The starting design was a three-helix minibinder of 72 residues, directed at an ArsR family transcriptional regulator from a Candidatus Bathyarchaeota archaeon.

Target sequence: MIEEENLEIEEFLSSKTRIKILRVLYNLGELNIRRICQKIGSAHPIVKKNLGLMEEMGLVKCKQYGKVKLYSLNDNNPKVKALTNLFEAWQTK

Starting design: SRTEELLEILDEVLERAAKSGDFKYLTKRNLAGMLNFTLEVIEFGEDVSLEEAKKRLEEKVEEAKEEARRNQ

Modelled complex:
Amino acid sequence: MIEEENLEIEEFLSSKTRIKILRVLYNLGELNIRRICQKIGSAHPIVKKNLGLMEEMGLVKCKQYGKVKLYSLNDNNPKVKALTNLFEAWQTK
Amino acid sequence: SRTEELLEILDEVLERAAKSGDFKYLTKRNLAGMLNFTLEVIEFGEDVSLEEAKKRLEEKVEEAKEEARRNQ
Repeated sequence: MIEEENLEIEEFLSSKTRIKILRVLYNLGELNIRRICQKIGSAHPIVKKNLGLMEEMGLVKCKQYGKVKLYSLNDNNPKVKALTNLFEAWQTK
Repeated sequence: SRTEELLEILDEVLERAAKSGDFKYLTKRNLAGMLNFTLEVIEFGEDVSLEEAKKRLEEKVEEAKEEARRNQ
């Protein structure tokens, strides 16, 4: 089993796109990829790549309901809890 | 219509949460997620059963309650 997508925190946090995706999911709960692209102003291939990475890292989960595919934060992951606490702290002002 | 039925399901889940005292756990994020899910099913989810949609909305209320417990 290859564990190929565990980025160091510095590299993970260096992507604006990745952080914007996490923040929009934190704020809006559950979104399809089209809506994510629209909200953060990023191209579909870039958003899809980052969602895939974060899904492999267990930070994001994807559920499909028929043709509807929605992404959300994986609240059971301690890294997600830490990230949401950071977002909350940043939003208090 | 199916749109009306999905909106009635959303209303039913929210009303049940209000009567059970669970509505207080629904943050802006939780409510936005419930609305976004419902709108996606209306627009693109013709093959999603009303029962499946209701189940997901009920799960979102439970997720909000769990989040509140973790933040105590």

The binder's second helix lay across the target, with Arg29 against the target's Tyr26, Ala32 and Asn36 at its Leu28, Phe37 on its Tyr65 and Leu70, and Glu40 and Phe44 beside its Arg34. The following loop reached the target's Tyr65 to Lys67, and the third helix paired Arg56 and Lys60 with the target's Glu30.

All structures and outcomes here came from computational prediction, not from experiment. Each round was compared with the baseline, the best design up to that point.

## Round 1: R29Y/E46K/V48M

The model predicted that R29Y/E46K/V48M weakened the interface. Arg29 had hydrogen-bonded to the backbone of the target's Tyr26, and Val48 had rested on its Tyr65. The variant could not be placed reliably, leaving the cause unclear, and was discarded.

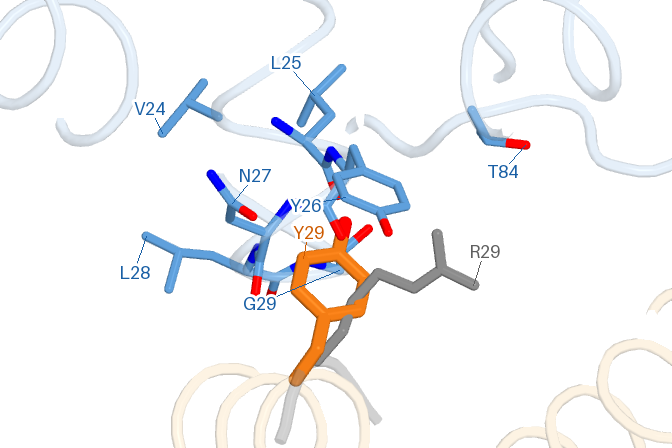
R29Y overlaid on the earlier pose near the target's Tyr26 and Asn27, with the old side chain gray, the new one orange and target residues blue. Here and below, any dashes link polar atoms that lie close in one sampled model; only those that persist from model to model count as bonds in the text.

## Round 2: A32M/F44Y/E67W

Introduced into the baseline, A32M/F44Y/E67W produced a gain in predicted binding. Met32 kept the contact with the target's Leu28 using a longer nonpolar side chain, and Tyr44 hydrogen-bonded to the target's Arg34, where phenylalanine had only packed. Trp67 lay against the target's Asp75, whereas glutamate had made no lasting contact. Any of these could have helped, and all were carried forward.

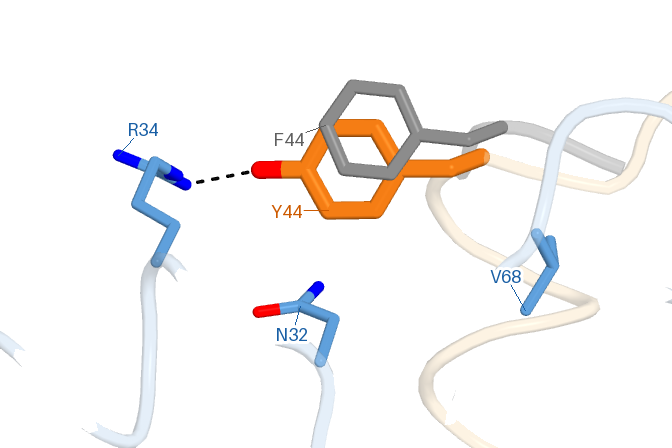
F44Y beside the target's Asn32, Arg34 and Val68.

## Round 3: N30H

Computationally, the binder carrying N30H bound more favorably than the baseline. Asn30 had lacked a steady partner, but histidine hydrogen-bonded to the target's Asp75, and the binder's Trp67 gained contact with the target's Val80. The ring probably reached a carboxylate that the shorter amide could not. His30 was kept.

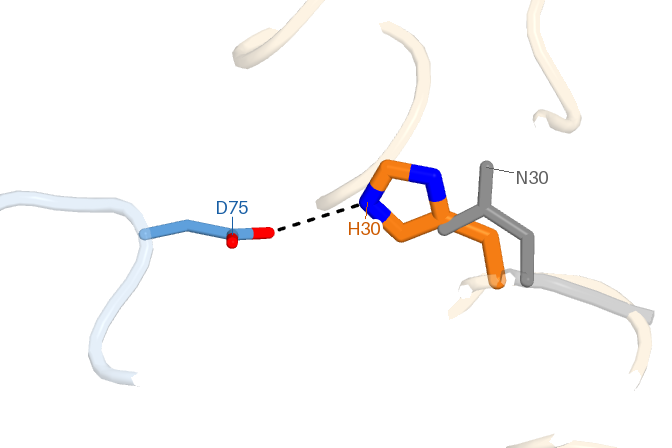
N30H with the target's Asp75.

## Round 4: N36G/E40Q/E52D/E63D

According to the model, N36G/E40Q/E52D/E63D greatly weakened the interface, and no dependable pose emerged. Glycine removed the Asn36 side chain, which had bonded to the backbone of the target's Leu28, and may also have loosened the helix. Glu40 had bonded to the target's Asn32 and Glu63 to its Lys61, so several explanations remained. The baseline stood.

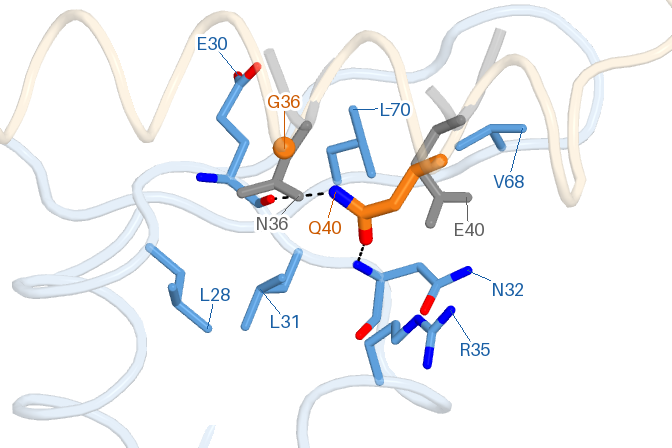
E40Q and N36G near the target's Leu28, Leu31, Asn32 and Leu70.

## Round 5: E40D/K60L/W67E

E40D/K60L/W67E produced a large loss in predicted binding and was rejected. The changes shortened residue 40, removed the charge that paired Lys60 with the target's Glu30, and took Trp67 from its patch on the target's Asp75, Val80, Lys81 and Thr84. With the new pose uncertain, their effects could not be separated.

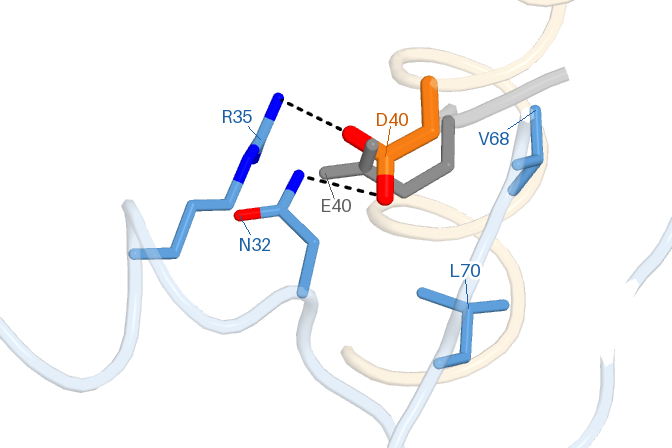
E40D near the target's Asn32, Arg35 and Leu70.

## Round 6: R29Y/V48E/W67M/R70K

In the computation, the R29Y/V48E/W67M/R70K binder bound far less favorably than the baseline, which was retained. Arg29 by now formed a salt bridge with the target's Asp75, which tyrosine cannot do, and V48E put a charge where valine had met the target's Tyr65. Either might have mattered, as might losing Trp67 or Arg70, but the placement was too doubtful to tell.

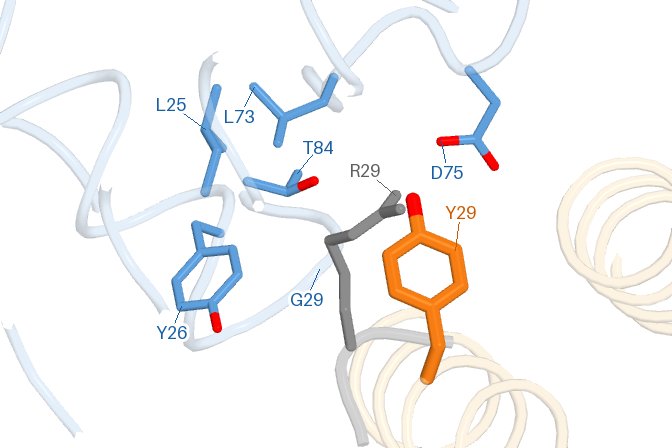
R29Y superimposed on the earlier pose near the target's Tyr26, Leu73 and Asp75.

## Round 7: R29K/G33I/N36A/D47I

The model indicated that R29K/G33I/N36A/D47I severely weakened the interface, leaving no trustworthy pose. Gly33 had just grazed the target's Leu28 to Glu30, so isoleucine may have lacked room. The side chains of Asn36 and Asp47, residues that had bonded to the target's backbone, also became nonpolar. The variant was dropped.

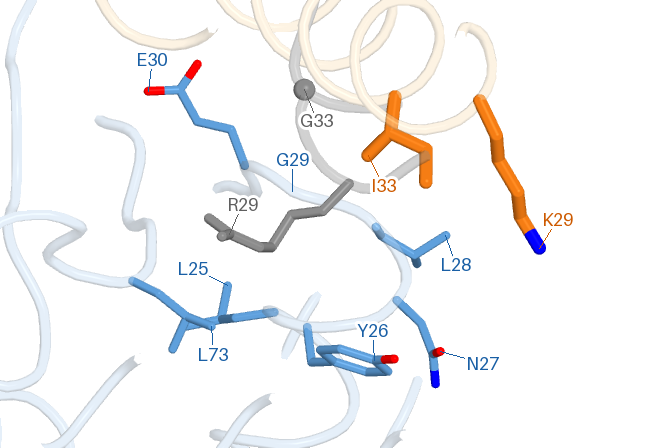
R29K and G33I overlaid on the earlier pose near the target's Tyr26, Leu28 and Glu30.

## Round 8: R29Y/M32A/N36R/K60M

Added to the baseline, R29Y/M32A/N36R/K60M caused a steep fall in predicted binding and was not kept. It removed the charges that bridged to the target's Asp75 and Glu30 and altered both binder residues at its Leu28. The model did not settle on an arrangement, so no single change could be blamed.

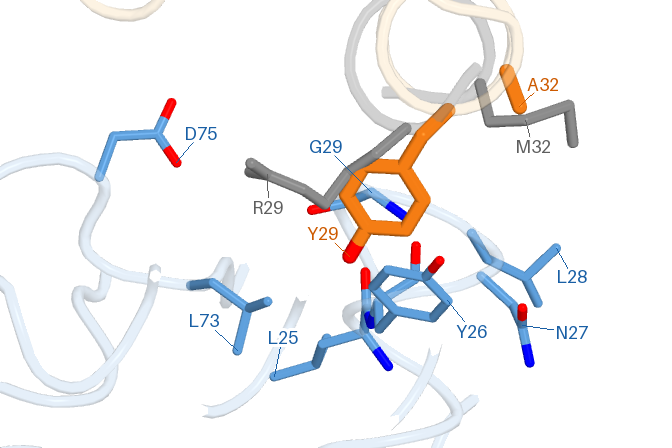
R29Y and M32A laid onto the earlier pose near the target's Tyr26, Leu28 and Asp75.

## Round 9: R56A

The R56A binder was computed to bind far more favorably and became the baseline. Arg56 had formed a salt bridge with the target's Glu30 and a hydrogen bond with its Tyr65, but had also sat near its positive Lys61. Alanine still touched that tyrosine, and the binder's Lys60, already paired with the glutamate, took over the hydrogen bond. Relief of crowding and charge repulsion apparently outweighed the lost salt bridge.

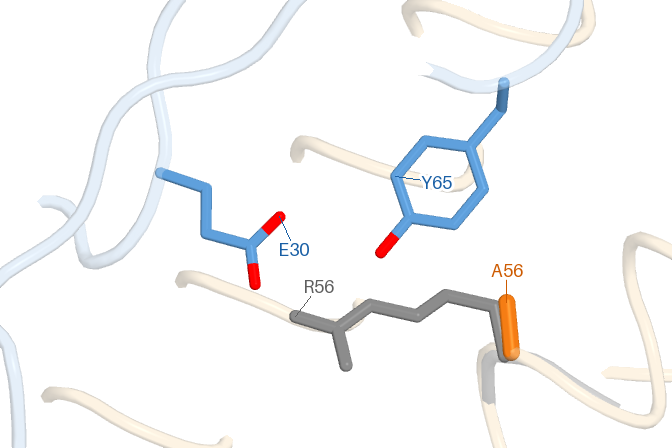
R56A with the target's Glu30 and Tyr65.

## Round 10: D11V/H30Q/M32A/W67E

The model predicted that D11V/H30Q/M32A/W67E sharply weakened the interface. Gln30 lost the bond to the target's Asp75, while Glu67 brought a like charge beside that aspartate and gave up the target's Val80 and Lys81. Ala32 still met the target's Leu28, and residue 11 stayed clear. The losses around the aspartate were a plausible cause, and the baseline was unchanged.

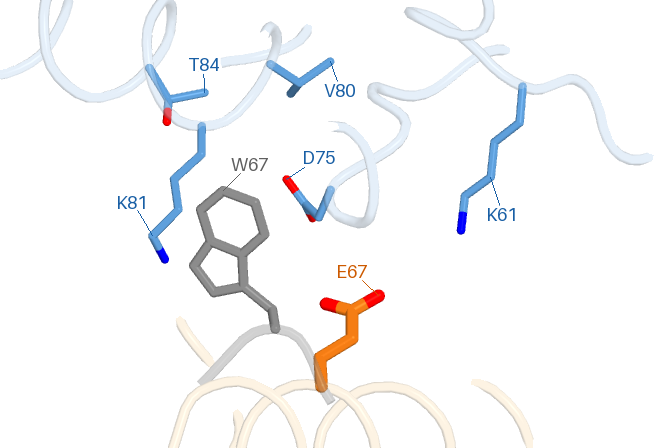
W67E near the target's Asp75, Val80, Lys81 and Thr84.

## Round 11: E15D

Introduced into the baseline, E15D produced no net change in predicted binding and was not adopted. Neither acid made steady contact with the target from the first helix, which probably explained the indifference.

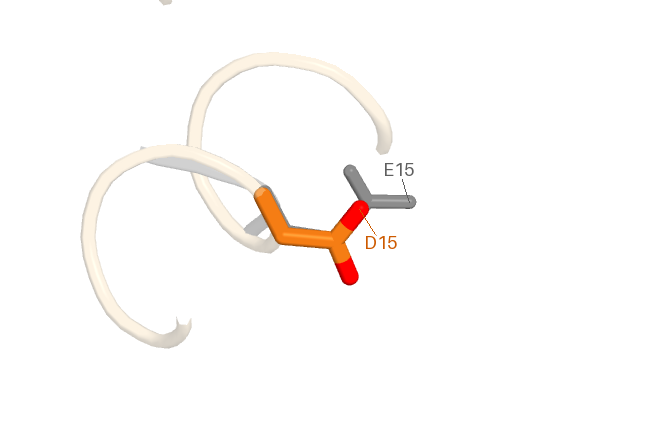
E15D, with no target residue close enough to draw.

## Round 12: D11L

Computationally, the D11L binder bound comparably to the baseline, which stayed in place. Like aspartate, leucine on this part of the first helix found no target partner, so its nonpolar surface presumably had nothing to offer the interface.

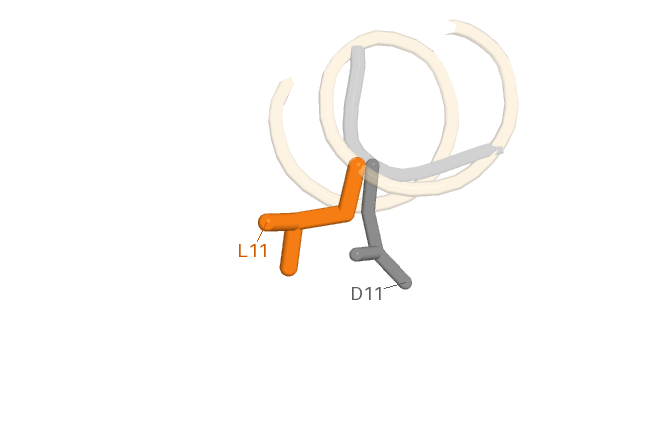
D11L, with no target residue within drawing range.

## Round 13: L26I/E40F/E43R/K55R

In the model, L26I/E40F/E43R/K55R strengthened the interface, and the whole set was carried forward. Glu40 had made polar bonds to the target's Asn32 and Arg35 and touched its Leu70, whereas Phe40 packed against all of these and its Leu31. Arg43 came near the like charge of the target's Arg35, and residues 26 and 55 made no steady contact. Broader packing by the ring was the likeliest benefit, although it was not tested alone.

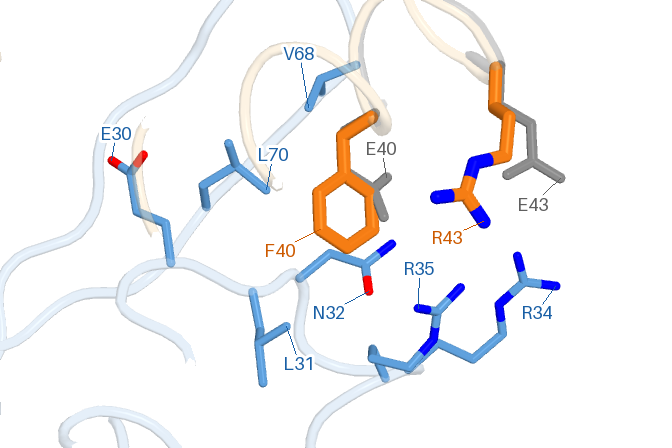
E40F and E43R near the target's Leu31, Asn32, Arg35 and Leu70.

## Round 14: V48Q

V48Q produced a loss in predicted binding and was set aside. Both side chains lay on the target's Tyr65, so the contacts alone did not explain the result. Compact, nonpolar valine may have suited the aromatic ring better than a flexible amide.

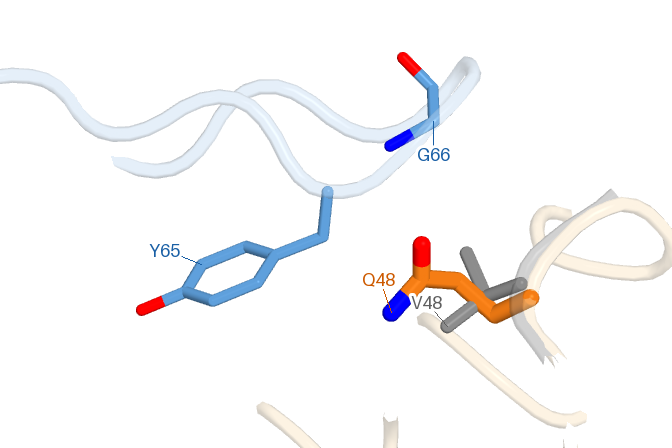
V48Q beside the target's Tyr65 and Gly66.

## Round 15: M32Q

The binder carrying M32Q was computed to bind less favorably than the baseline. Glutamine still touched the target's Leu28, and the binder's Asn36 even gained a hydrogen bond to the backbone of the target's Glu30. Since the two side chains are similar in length, the leucine probably favored a nonpolar neighbor. Met32 stayed.

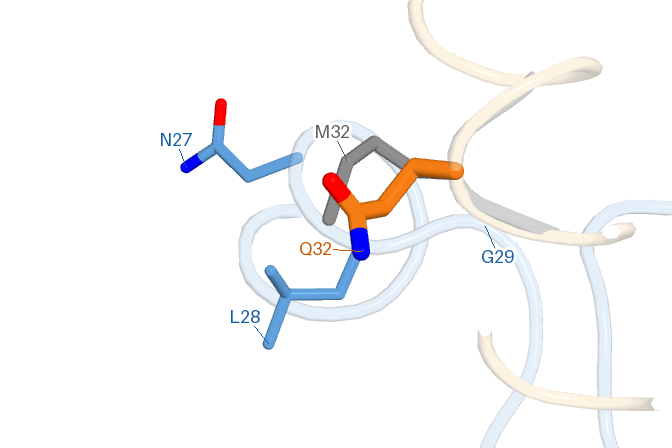
M32Q with the target's Asn27, Leu28 and Gly29.

## Round 16: R29K/G45S/E46Q

By the model's estimate, R29K/G45S/E46Q greatly weakened the interface, and the variant, whose position was unresolved, was discarded. Lysine kept the charge of Arg29 but lacked the flat guanidinium group, which may have suited the target's Tyr26 and Asp75. Losing the salt bridge from Glu46 to the target's Lys67, or the flexibility of Gly45, could equally have contributed.

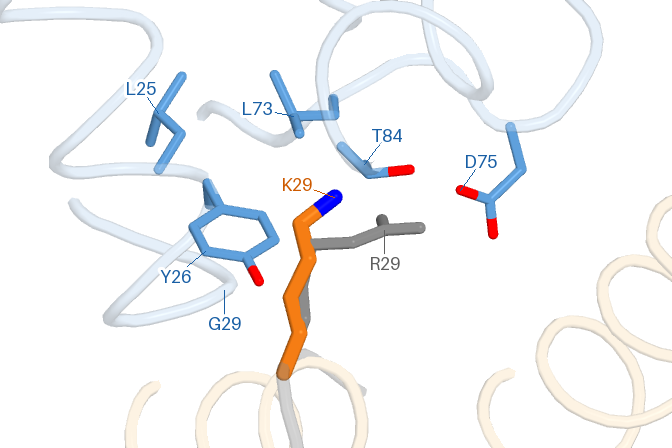
R29K superimposed on the earlier pose near the target's Tyr26, Leu73 and Asp75.

## Round 17: F37Y

Introduced into the baseline, F37Y produced a large loss in predicted binding and was rejected. Tyrosine packed on the target's Tyr65 and Leu70 as phenylalanine had, so no missing contact accounted for the drop. The added hydroxyl may have been crowded, or buried without a partner.

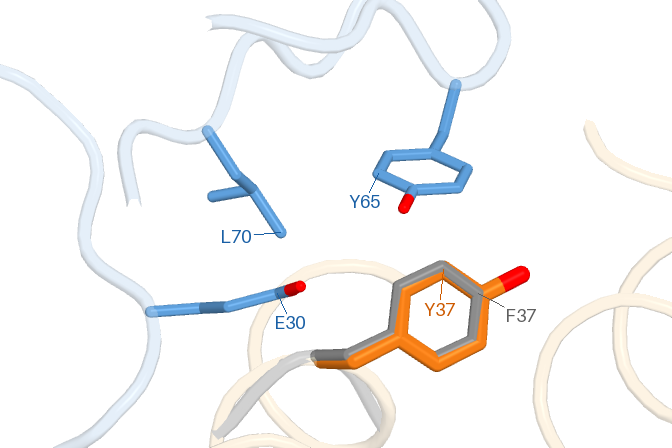
F37Y among the target's Glu30, Tyr65 and Leu70.

## Round 18: Y44D/W67K/N71L

Computationally, the Y44D/W67K/N71L binder bound much less favorably than the baseline and was not kept. Asp44 gained a salt bridge with the target's Arg34, but Lys67 only brushed its Asp75, and Leu71 scarcely reached its Lys81. The binder's His30 also lost its bond to the aspartate. Losing the broad tryptophan contact probably contributed, and the new charge pair did not rescue the variant.

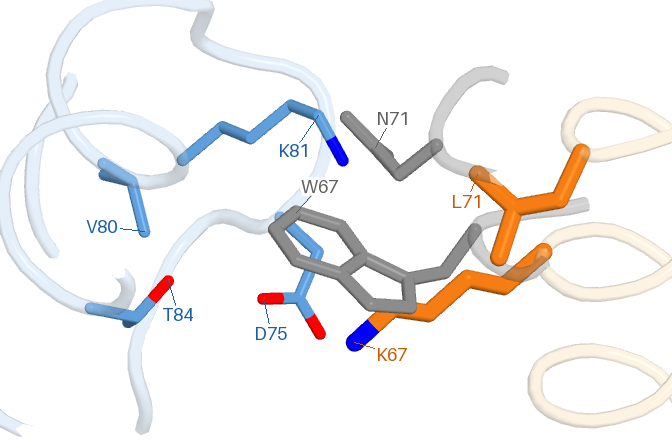
W67K and N71L near the target's Asp75, Val80, Lys81 and Thr84.

## What the target favors

The best design came from round 13 and carried L26I/N30H/A32M/E40F/E43R/F44Y/K55R/R56A/E67W. Its interface was confidently modelled, and its predicted binding was far better than at the start.

Final design: SRTEELLEILDEVLERAAKSGDFKYITKRHLMGMLNFTLFVIRYGEDVSLEEAKRALEEKVEEAKEWARRNQ

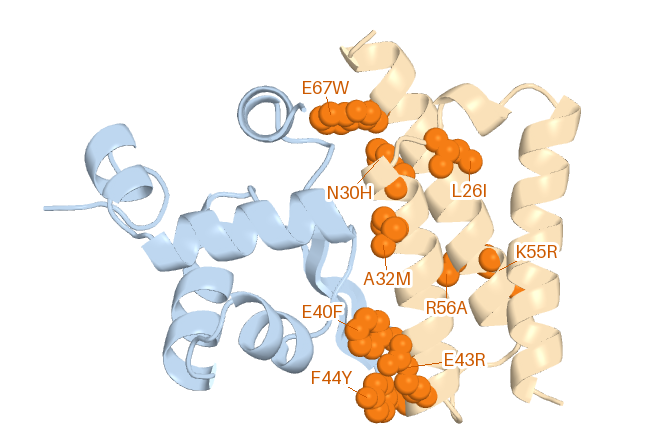
The final complex, with the target pale blue, the binder pale orange and side chains that differ from the start as orange spheres.

Single changes gave the clearest lessons. The predictions favored phenylalanine at binder position 37 against the target's Tyr65 and Leu70, small alanine at 56 and valine at 48 beside the same tyrosine, methionine at 32 on the target's Leu28, and histidine at 30 bonding to its Asp75.

Grouped changes gave less certain support to aromatic residues at binder positions 40, 44 and 67, facing the target's Leu31, Arg34 and Val80 respectively. The binder's Arg29, Asn36 and Lys60 also appeared worth keeping for their polar bonds, although they were never replaced alone.

The predictions disfavored glutamine at binder positions 32 and 48, a hydroxyl on the ring at 37, and arginine at 56 near the target's Lys61. Variants with a charged residue in place of Trp67 also fared poorly, while the single changes at positions 11 and 15, away from the target, made little difference.